# Editing a minibinder against kinesin light chain

The target was kinesin light chain from Branchiostoma.

Target sequence: MRLIIYGENTAHPDIASSLTEFGNACIHHGDHKNAVSYHEQSLQMKRTIYGENTAHPDIASTLNNLGGAWGNLGDHKKTVSYHEQSLQMMRTIYGENTAHPVIATSLNNLGIACFDLGDHKKAVSYLQESLQMKLAIYGEDTF

Starting binder sequence: SLRELLALFEELDAEGAPVSAEEAFEALAEALERDPDSADAFRRFKRLIDRIVDRNARRRRRARRRERRRR

In silico complex, binder last:
């Protein structure tokens, strides 16, 4: 299935959301190449809507989706790259030192991606930080 | 090994022994240095930790609800 992009006059949040939904449906059907294509189209449309260099939660979410889709294709370098972009954007949005569930999830995804890339030191570091953040959100320091 | 680490953390959980994120992942780092090519064991370790964390958070939430009802 292909979506027709009609330029800036057809960029709309509802269309970008539909592209994300199609990308997720492709993942369910094992069509990881089309999942990447739909999520890339969604990303480009969201950058048109919100501004090319604007940090936005919806853009950060789409970057995370792209990381997942590239992970399913086995491209661990792209997986790490997109998850790092998402993490950096979320830290800009929520604060560098703020404990947040979305950041903890991004750290977890990064840790797994780094492990798959063979970088065990980064993997352990990201996963440790993710768990520390989750525990802090719960008001705990042990599990 | 990662297998030994899994057994250790299952035992610690059964005893109710508290473990910090730092302690858990320092132990993982040491195990990976000895046996770096064990992706399955790594993923099993991660799932075990996530299960314990989620279960303990759920138990604390239930305890807080019971305390509120007694007031």
């Amino acid at each position: 299935m292909r979506l027709i992009i009609y330029g800036e006059n057809t960029a709309h949040p509802d269309i970008a959301s539909s592209l994300t939904e199609f990308g997720n449906a492709c993942i369910h059907h094992g069509d990881h190449k089309n999942a990447v294509s739909y999520h890339e189209q969604s990303l480009q449309m969201k950058r048109t809507i919100y501004g090319e260099n604007t940090a936005h939660p919806d853009i950060a979410s789409t970057l995370n989706n792209l990381g997942g889709a590239w992970g399913n294709l086995g491209d661990h370098k792209k997986t790490v790259s997109y998850h790092e972009q998402s993490l950096q954007m979320m830290r800009t949005i929520y604060g560098e030192n703020t404990a947040h569930p979305v950041i903890a999830t991004s750290l977890n995804n990064l840790g797994i991606a780094c492990f798959d890339l063979g970088d065990h030191k980064k993997a352990v570091s990201y996963l440790q930080e993710s768990l520390q953040m989750k525990l802090a959100i719960y008001g705990e320091d042990t599990f | 090994s990662l297998r030994e680490l899994l057994a250790l953390f299952e035992e610690l959980d059964a005893e109710g022994a508290p473990v910090s994120a730092e302690e858990a992942f320092e132990a993982l780092a040491e195990a990976l240095e000895r046996d770096p090519d064990s992706a399955d064991a790594f993923r099993r370790f991660k799932r075990l930790i996530d299960r314990i964390v989620d279960r303990n958070a759920r138990r604390r939430r239930r305890a807080r609800r019971r305390e509120r009802r007694r007031r």

All structures and binding effects described here came from computation rather than measurement.

## Helix 3 and the front half of helix 2

The first mutant changed Arg43 to Leu and Lys46 to Arg in the binder's third helix. Arg43 had formed a salt bridge with the target's Asp116, while Lys46 had hydrogen-bonded to the target's Asn108 and rested against its Leu127. Predicted binding was sharply reduced from the starting baseline, and the mutant could not be placed reliably on the target. Leucine cannot form a salt bridge, and arginine may have been too bulky at 46, but either edit could have been responsible.

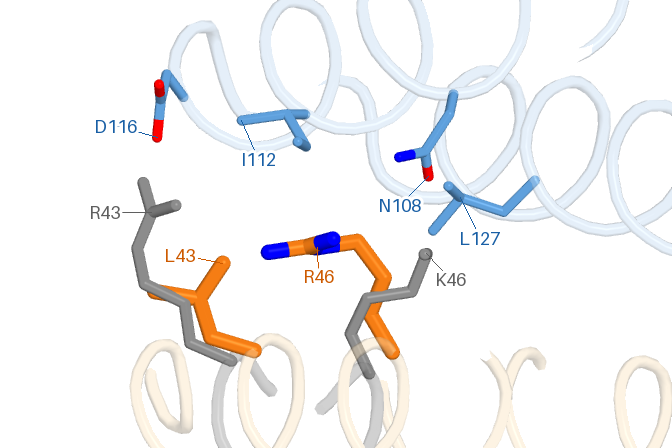
Arg43 to Leu and Lys46 to Arg near the target's Asn108, Asp116 and Leu127, with old side chains gray, new ones orange and target residues blue. Throughout, dashed lines are the polar contacts of just the one model drawn; the text counts only contacts that most of the models share.

Farther along helix 3 came Asp54 to Val. The aspartate had only grazed the target's Tyr138. Computed binding fell steeply, leaving no dependable binding mode. So faint a contact does not explain the loss, although valine's branching near the backbone may have suited the helix poorly.

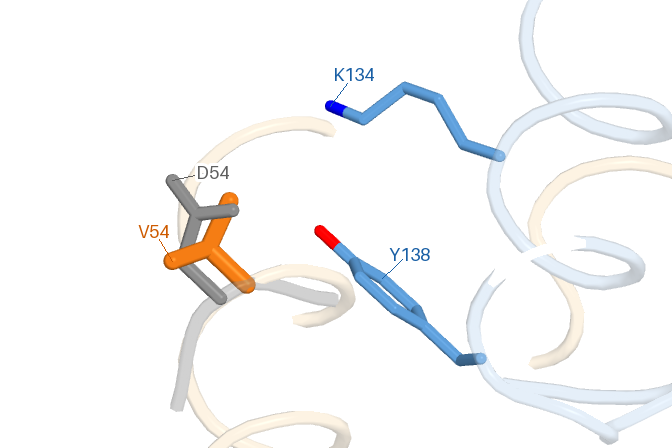
Asp54 to Val, laid onto the earlier design's pose, near the target's Lys134 and Tyr138.

The next mutant combined Phe25 to Asn with Lys46 to Ala. The binder's Phe25, in helix 2, had lain across the target's Leu127, Gln128 and Leu131, and Lys46 had touched its Asn108 and Leu127. The modelled interface deteriorated badly, and the binder's placement became uncertain. Both edits shortened side chains that covered the target's Leu127, which may have left a hydrophobic patch poorly filled.

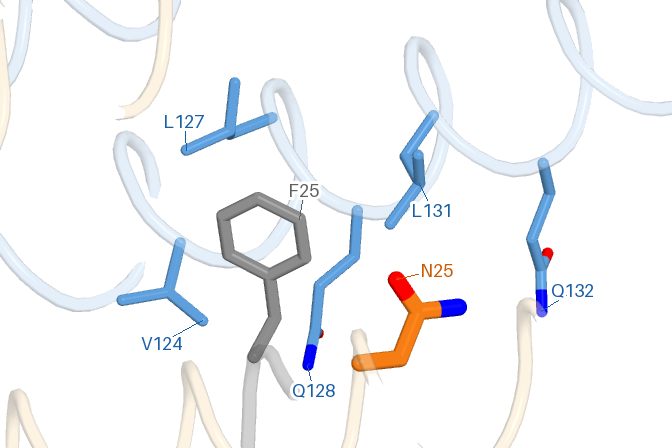
Phe25 to Asn beside the target's Val124, Leu127, Gln128 and Leu131.

Glu22 to Asn altered a residue near the start of helix 2 that had leaned on the target's Gln128. Predicted binding was greatly reduced, with no trustworthy arrangement of the two chains. The old contact offers little explanation, though asparagine is shorter than glutamate and less favorable in a helix.

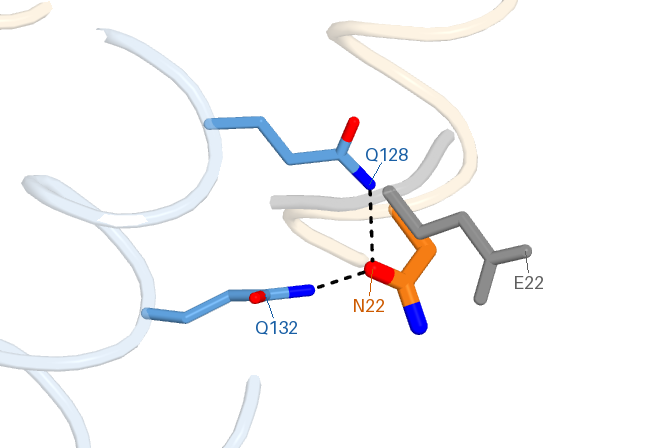
Glu22 to Asn near the target's Gln128 and Gln132.

Lys46 to Val was then tried alone, removing the amine that had hydrogen-bonded to the target's Asn108 and shortening the chain that met its Leu127. Computed binding went up, and this mutant became the baseline. Val46 kept the Leu127 contact. Around it, the binder's Phe42 reached the target's Ile112, its Ile49 reached the target's Leu131, and its Asp50 formed a salt bridge with the target's Lys134. A compact hydrophobic side chain probably let helix 3 settle more snugly, without the cost of partly burying a charge.

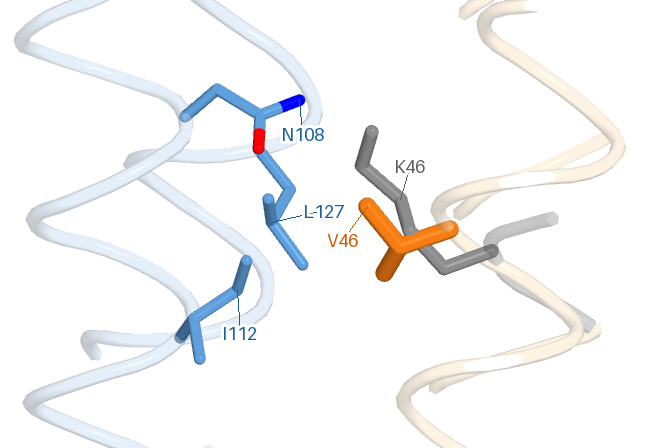
Lys46 to Val among the target's Asn108, Ile112 and Leu127.

## The Phe115 patch and the target's tail

With Val46 in place, Ala39 to Pro changed a binder residue that had just brushed the target's Phe115. Predicted binding was essentially unchanged, so the edit was not kept. Proline made the same light contact. It usually disrupts helices, but was probably tolerated here because a helix's first turn does not need the backbone NH that proline lacks.

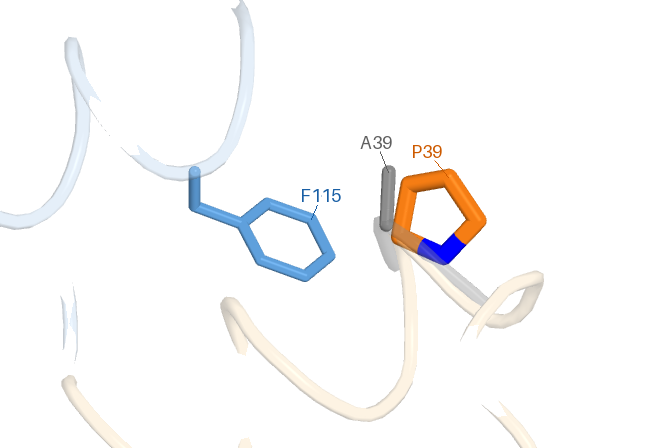
Ala39 to Pro next to the target's Phe115.

Another mutant edited both ends of helix 2, with Glu22 to Arg and Leu32 to Val. In the baseline, Glu22 had made only glancing contact with the target's Gln128 and Gln132, while Leu32 had sat against its Phe115 and His120. The modelled interface improved, and both edits joined Val46 in the new baseline. Val32 retained the old contacts and added the target's Val124. Arg22 lay against the target's Leu135 and formed a salt bridge with its Glu140.

The target's C-terminal loop, or tail, was also held differently. Its Asp141 gained hydrogen bonds to the binder's Ser20 and the backbone of Ala21. Its Phe143 left the binder's Phe9 and Val19 for Pro18, which let go of the target's Thr142. A positive charge plausibly suited this acidic tail, though this mutant could not apportion credit between the edits.

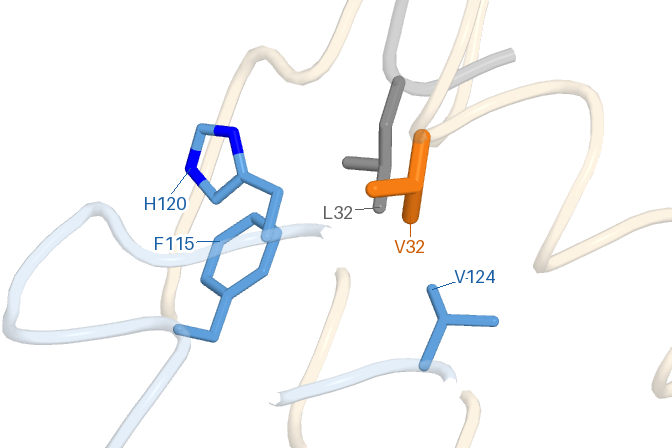
Leu32 to Val beside the target's Phe115, His120 and Val124.

Phe25 to Leu was next paired with Ala39 to Pro. Phe25 had spanned the target's Val124, Leu127, Gln128 and Leu131, and Ala39 had touched its Phe115. Computed binding stayed about level, and the baseline stood. Pro39 still met Phe115. Leu25 lost Val124, but the binder's Ala29 picked it up, while its Ala21 and Phe42 reached the target's Leu131 and Ala123, respectively. Position 25 seemed to need hydrophobic bulk more than an aromatic ring.

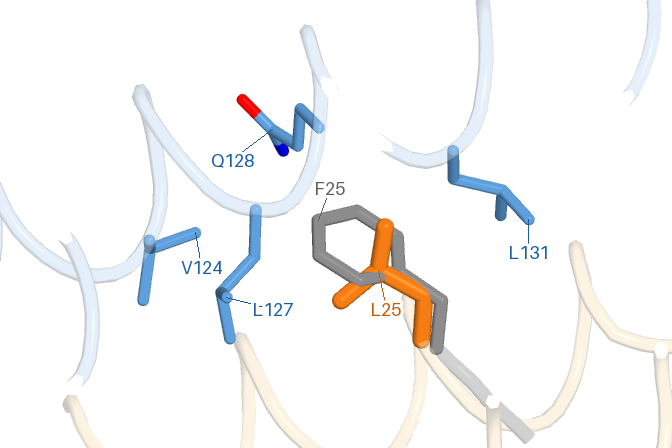
Phe25 to Leu against the target's Val124, Leu127, Gln128 and Leu131.

Two helix 3 residues were then enlarged together: Phe42 to Trp and Asn56 to Phe. Phe42 had nestled against the target's Ile112, Phe115 and Leu127, while Asn56 had hydrogen-bonded to its Asp141 and touched its Phe143. Predicted binding was heavily reduced. Trp42 spread onto the target's Gly111, Ala123 and Val124, hydrogen-bonding to the Gly111 backbone, and Phe56 lay along the target's Gly139 to Asp141. The binder's Arg59 gained a salt bridge with Asp141, but binder residues 20, 21 and 56 lost their hydrogen bonds to it, and Arg22 left the target's Leu135. Either ring may have disturbed the fit, and the broader contact did not compensate.

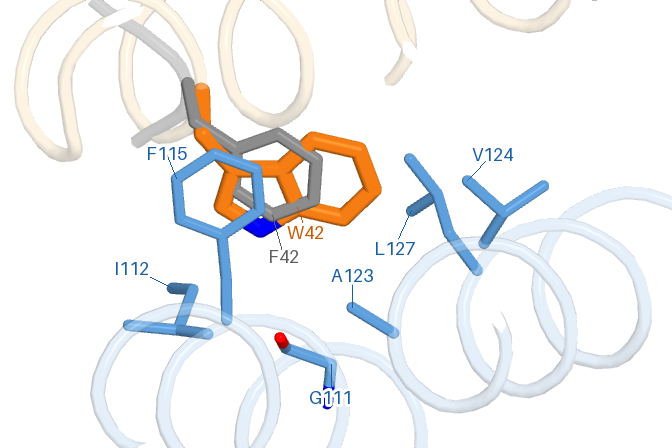
Phe42 to Trp amid the target's Gly111, Ile112, Phe115, Ala123, Val124 and Leu127.

Pro36 to Ser changed the binder's loop between helices 2 and 3, where proline had rested on the target's Phe115 and His120. Computed binding went down. Serine only skimmed His120. The binder's Ser20 gained the target's Phe143, but its Val32, Val46 and Asn56 lost the target's Val124, Asn108 and Phe143, respectively. Proline probably supplied both a nonpolar surface for the aromatic rings and a stiff turn that positioned the helices.

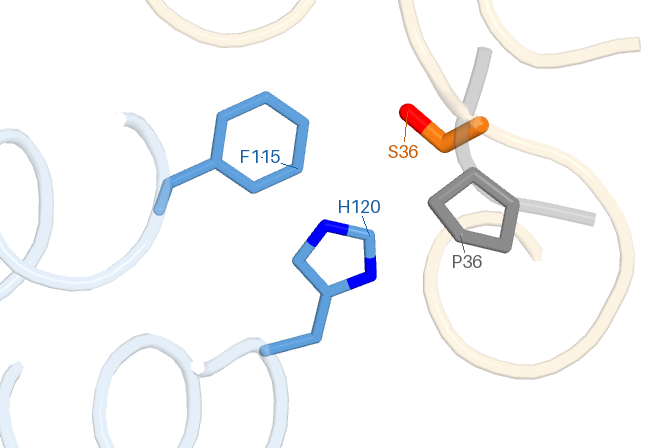
Pro36 to Ser near the target's Phe115 and His120.

## Positions 22 and 60 beside the acidic tail

Arg22 to Lys and Arg60 to Lys came together. Arg22 had engaged the target's Leu135 and Glu140, while Arg60, in helix 3, had touched its Gly139 and hydrogen-bonded to the backbone of its Tyr138 and Glu140. The modelled interface neither improved nor deteriorated appreciably, so the arginines stayed. Lys22 kept the Leu135 contact and Glu140 salt bridge, and added a backbone hydrogen bond to the target's Asp141. Lys60 instead met the target's Thr142. Either long, positive side chain apparently served at 22.

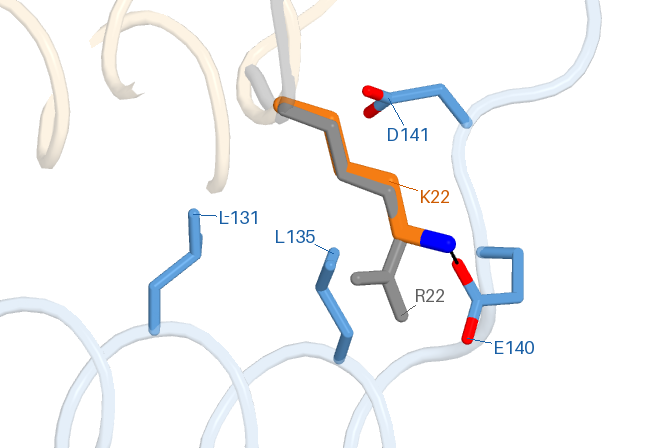
Arg22 to Lys near the target's Leu135, Glu140 and Asp141.

Arg60 to Gly removed the whole side chain that had bonded to the target's backbone at Tyr138 and Glu140. Predicted binding remained much the same, and the edit was set aside. Glycine made only a faint contact with the target's Thr142, while the target's Phe143 exchanged the binder's Asn56 for Ser20. The arginine's hydrogen bonds probably contributed little, as often happens at an exposed edge where water competes.

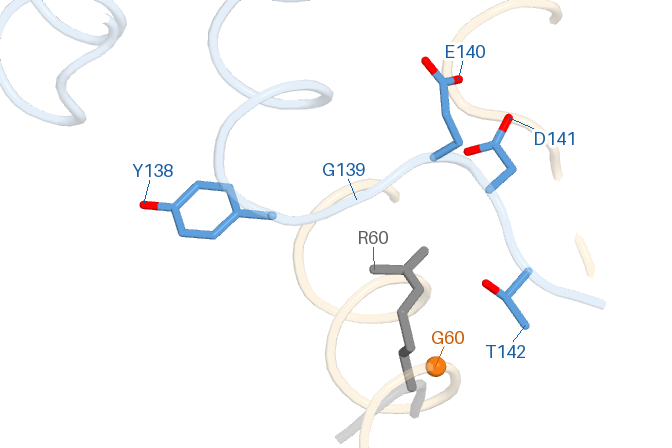
Arg60 to Gly beside the target's Tyr138 through Thr142.

Arg22 to Glu restored the starting residue while keeping Val32 and Val46, reversing the charge that had paired with the target's Glu140 beside its Leu135. Predicted binding was reduced. Glu22 found no lasting partner, and the target's tail returned to its earlier contacts with the binder's Phe9, Pro18 and Val19, giving up the hydrogen bonds from Asp141 to binder residues 20 and 21. This single edit tied the tail's rearrangement to position 22. The likely attraction was positive charge with a long reach, which neither glutamate nor asparagine offered.

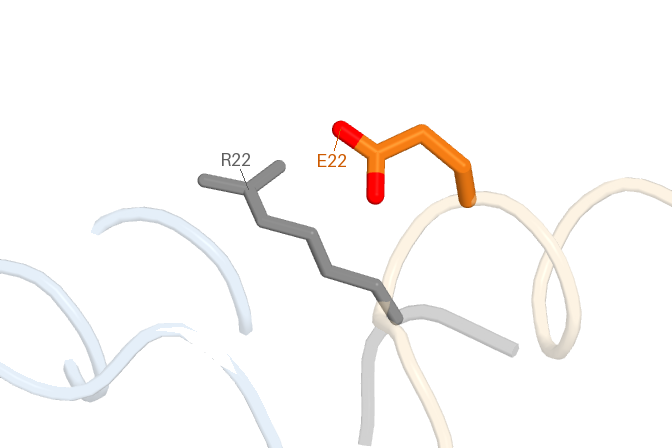
Arg22 to Glu, with the old binder laid onto the new pose and no target residue close enough to be drawn.

Arg60 to Leu put a hydrophobic group where arginine had touched the target's Gly139 and bonded to the neighboring backbone. Computed binding showed no real change, and the baseline was retained. Leu60 kept only the Gly139 contact, while small adjustments brought the binder's Arg59 against the target's Phe143. Taken with lysine and glycine, leucine suggested that neither charge nor size mattered much at 60.

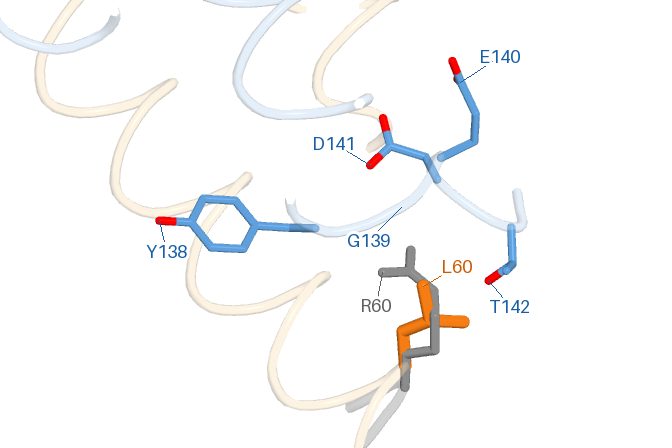
Arg60 to Leu alongside the target's Tyr138, Gly139 and Glu140.

## Helix 3 and the turns flanking helix 2

Ala39 to Phe with Phe42 to Ala moved an aromatic ring by one helical turn. Both binder residues had touched the target's Phe115, and Phe42 had also reached its Ile112 and Leu127. The modelled interface deteriorated severely, and no convincing complex emerged. The swap may have left a cavity at 42, crowded position 39, or both.

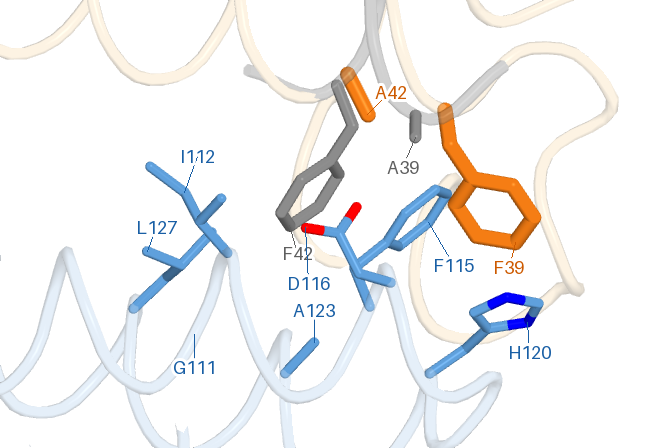
Ala39 to Phe and Phe42 to Ala, laid onto the earlier design's pose, near the target's Ile112, Phe115 and Leu127.

Ala21 to Gly trimmed a binder residue whose backbone had hydrogen-bonded to the target's Asp141. Predicted binding was effectively unchanged, and alanine was kept. Gly21 preserved the bond, presumably because it required no side chain. The binder's Ser20 lost its own hydrogen bond to Asp141 but still touched that residue, along with the target's Phe143.

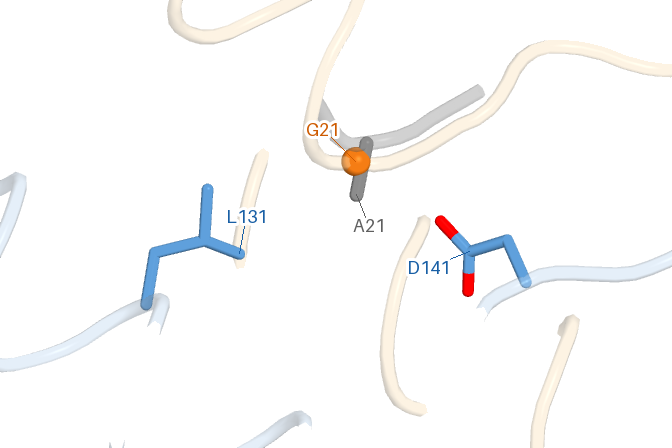
Ala21 to Gly near the target's Leu131 and Asp141.

Asn56 to His replaced the amide that had hydrogen-bonded to the target's Asp141 and lain against its Phe143. Computed binding held roughly steady, leaving the baseline in place. His56 touched Asp141 without a hydrogen bond, and the binder's Val53 gained contact with the target's Lys134. That hydrogen bond therefore seemed dispensable, at least when another polar residue took asparagine's place.

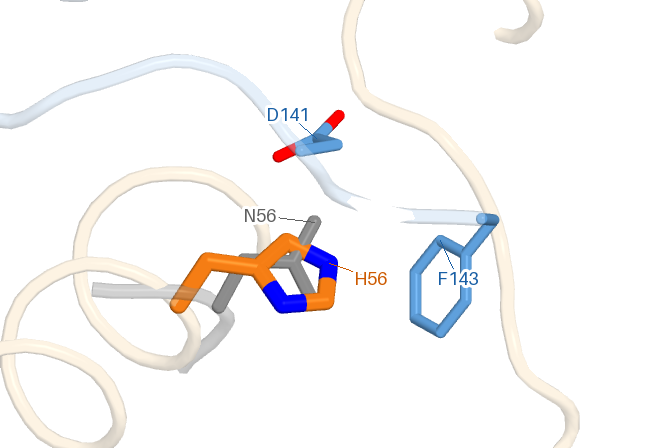
Asn56 to His beside the target's Asp141 and Phe143.

Ser38 to Met was combined with Asn56 to Val. Ser38, in the loop before helix 3, had been in slight contact with the target's Phe115, and Asn56 had engaged its Asp141 and Phe143. Predicted binding was drastically reduced, and the binder had no well-defined position. A hydrophobic residue at 56 may have suited the acidic tail poorly, as the phenylalanine mutant also hinted. Both mutants carried another edit, however, and here methionine could have disturbed the turn.

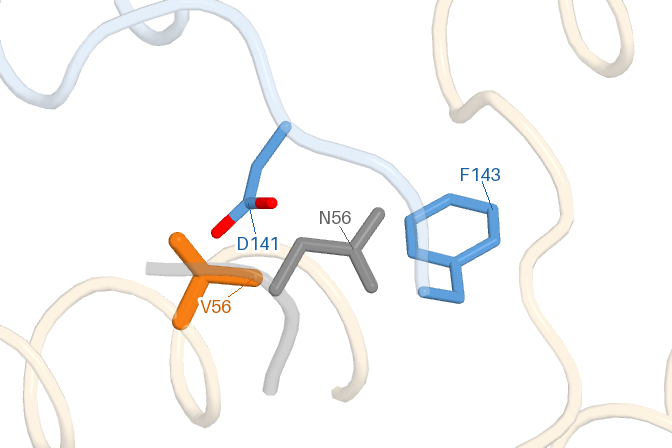
Asn56 to Val near the target's Asp141 and Phe143.

## The complete interface

The best design overall carried Glu22 to Arg, Leu32 to Val and Lys46 to Val. Its predicted binding was greatly improved over the start, and its interface was modelled with confidence.

Final binder sequence: SLRELLALFEELDAEGAPVSAREAFEALAEAVERDPDSADAFRRFVRLIDRIVDRNARRRRRARRRERRRR

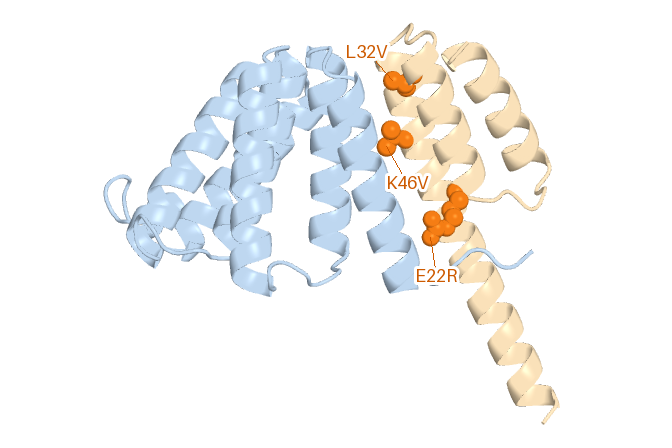
The final complex, with the target pale blue, the binder pale orange and side chains that differ from the start shown as orange spheres.

## What this target wants from a binder

The predictions favored hydrophobic cover for the target's helical face, from Ile112 and Phe115 to Val124, Leu127 and Leu131. On the binder, that meant phenylalanine or leucine at 25, phenylalanine at 42, compact valine at 46 and proline at 36. Valine fitted at 32, though its benefit was never isolated, and alanine or proline fitted at 39.

Around that core, the favored design paired binder Arg43 with target Asp116 and binder Asp50 with target Lys134, though neither was edited alone. The target's acidic tail favored arginine or lysine at binder position 22 and accepted asparagine or histidine at 56. Position 60 was permissive, and 21 could be alanine or glycine.

The predictions argued against glutamate or asparagine at 22, lysine at 46, serine at 36 and valine at 54. Less certainly, because these edits came in pairs, they discouraged a small polar residue at 25, resizing Phe42, a bulky ring at 39, losing Arg43 and hydrophobic residues at 38 or 56.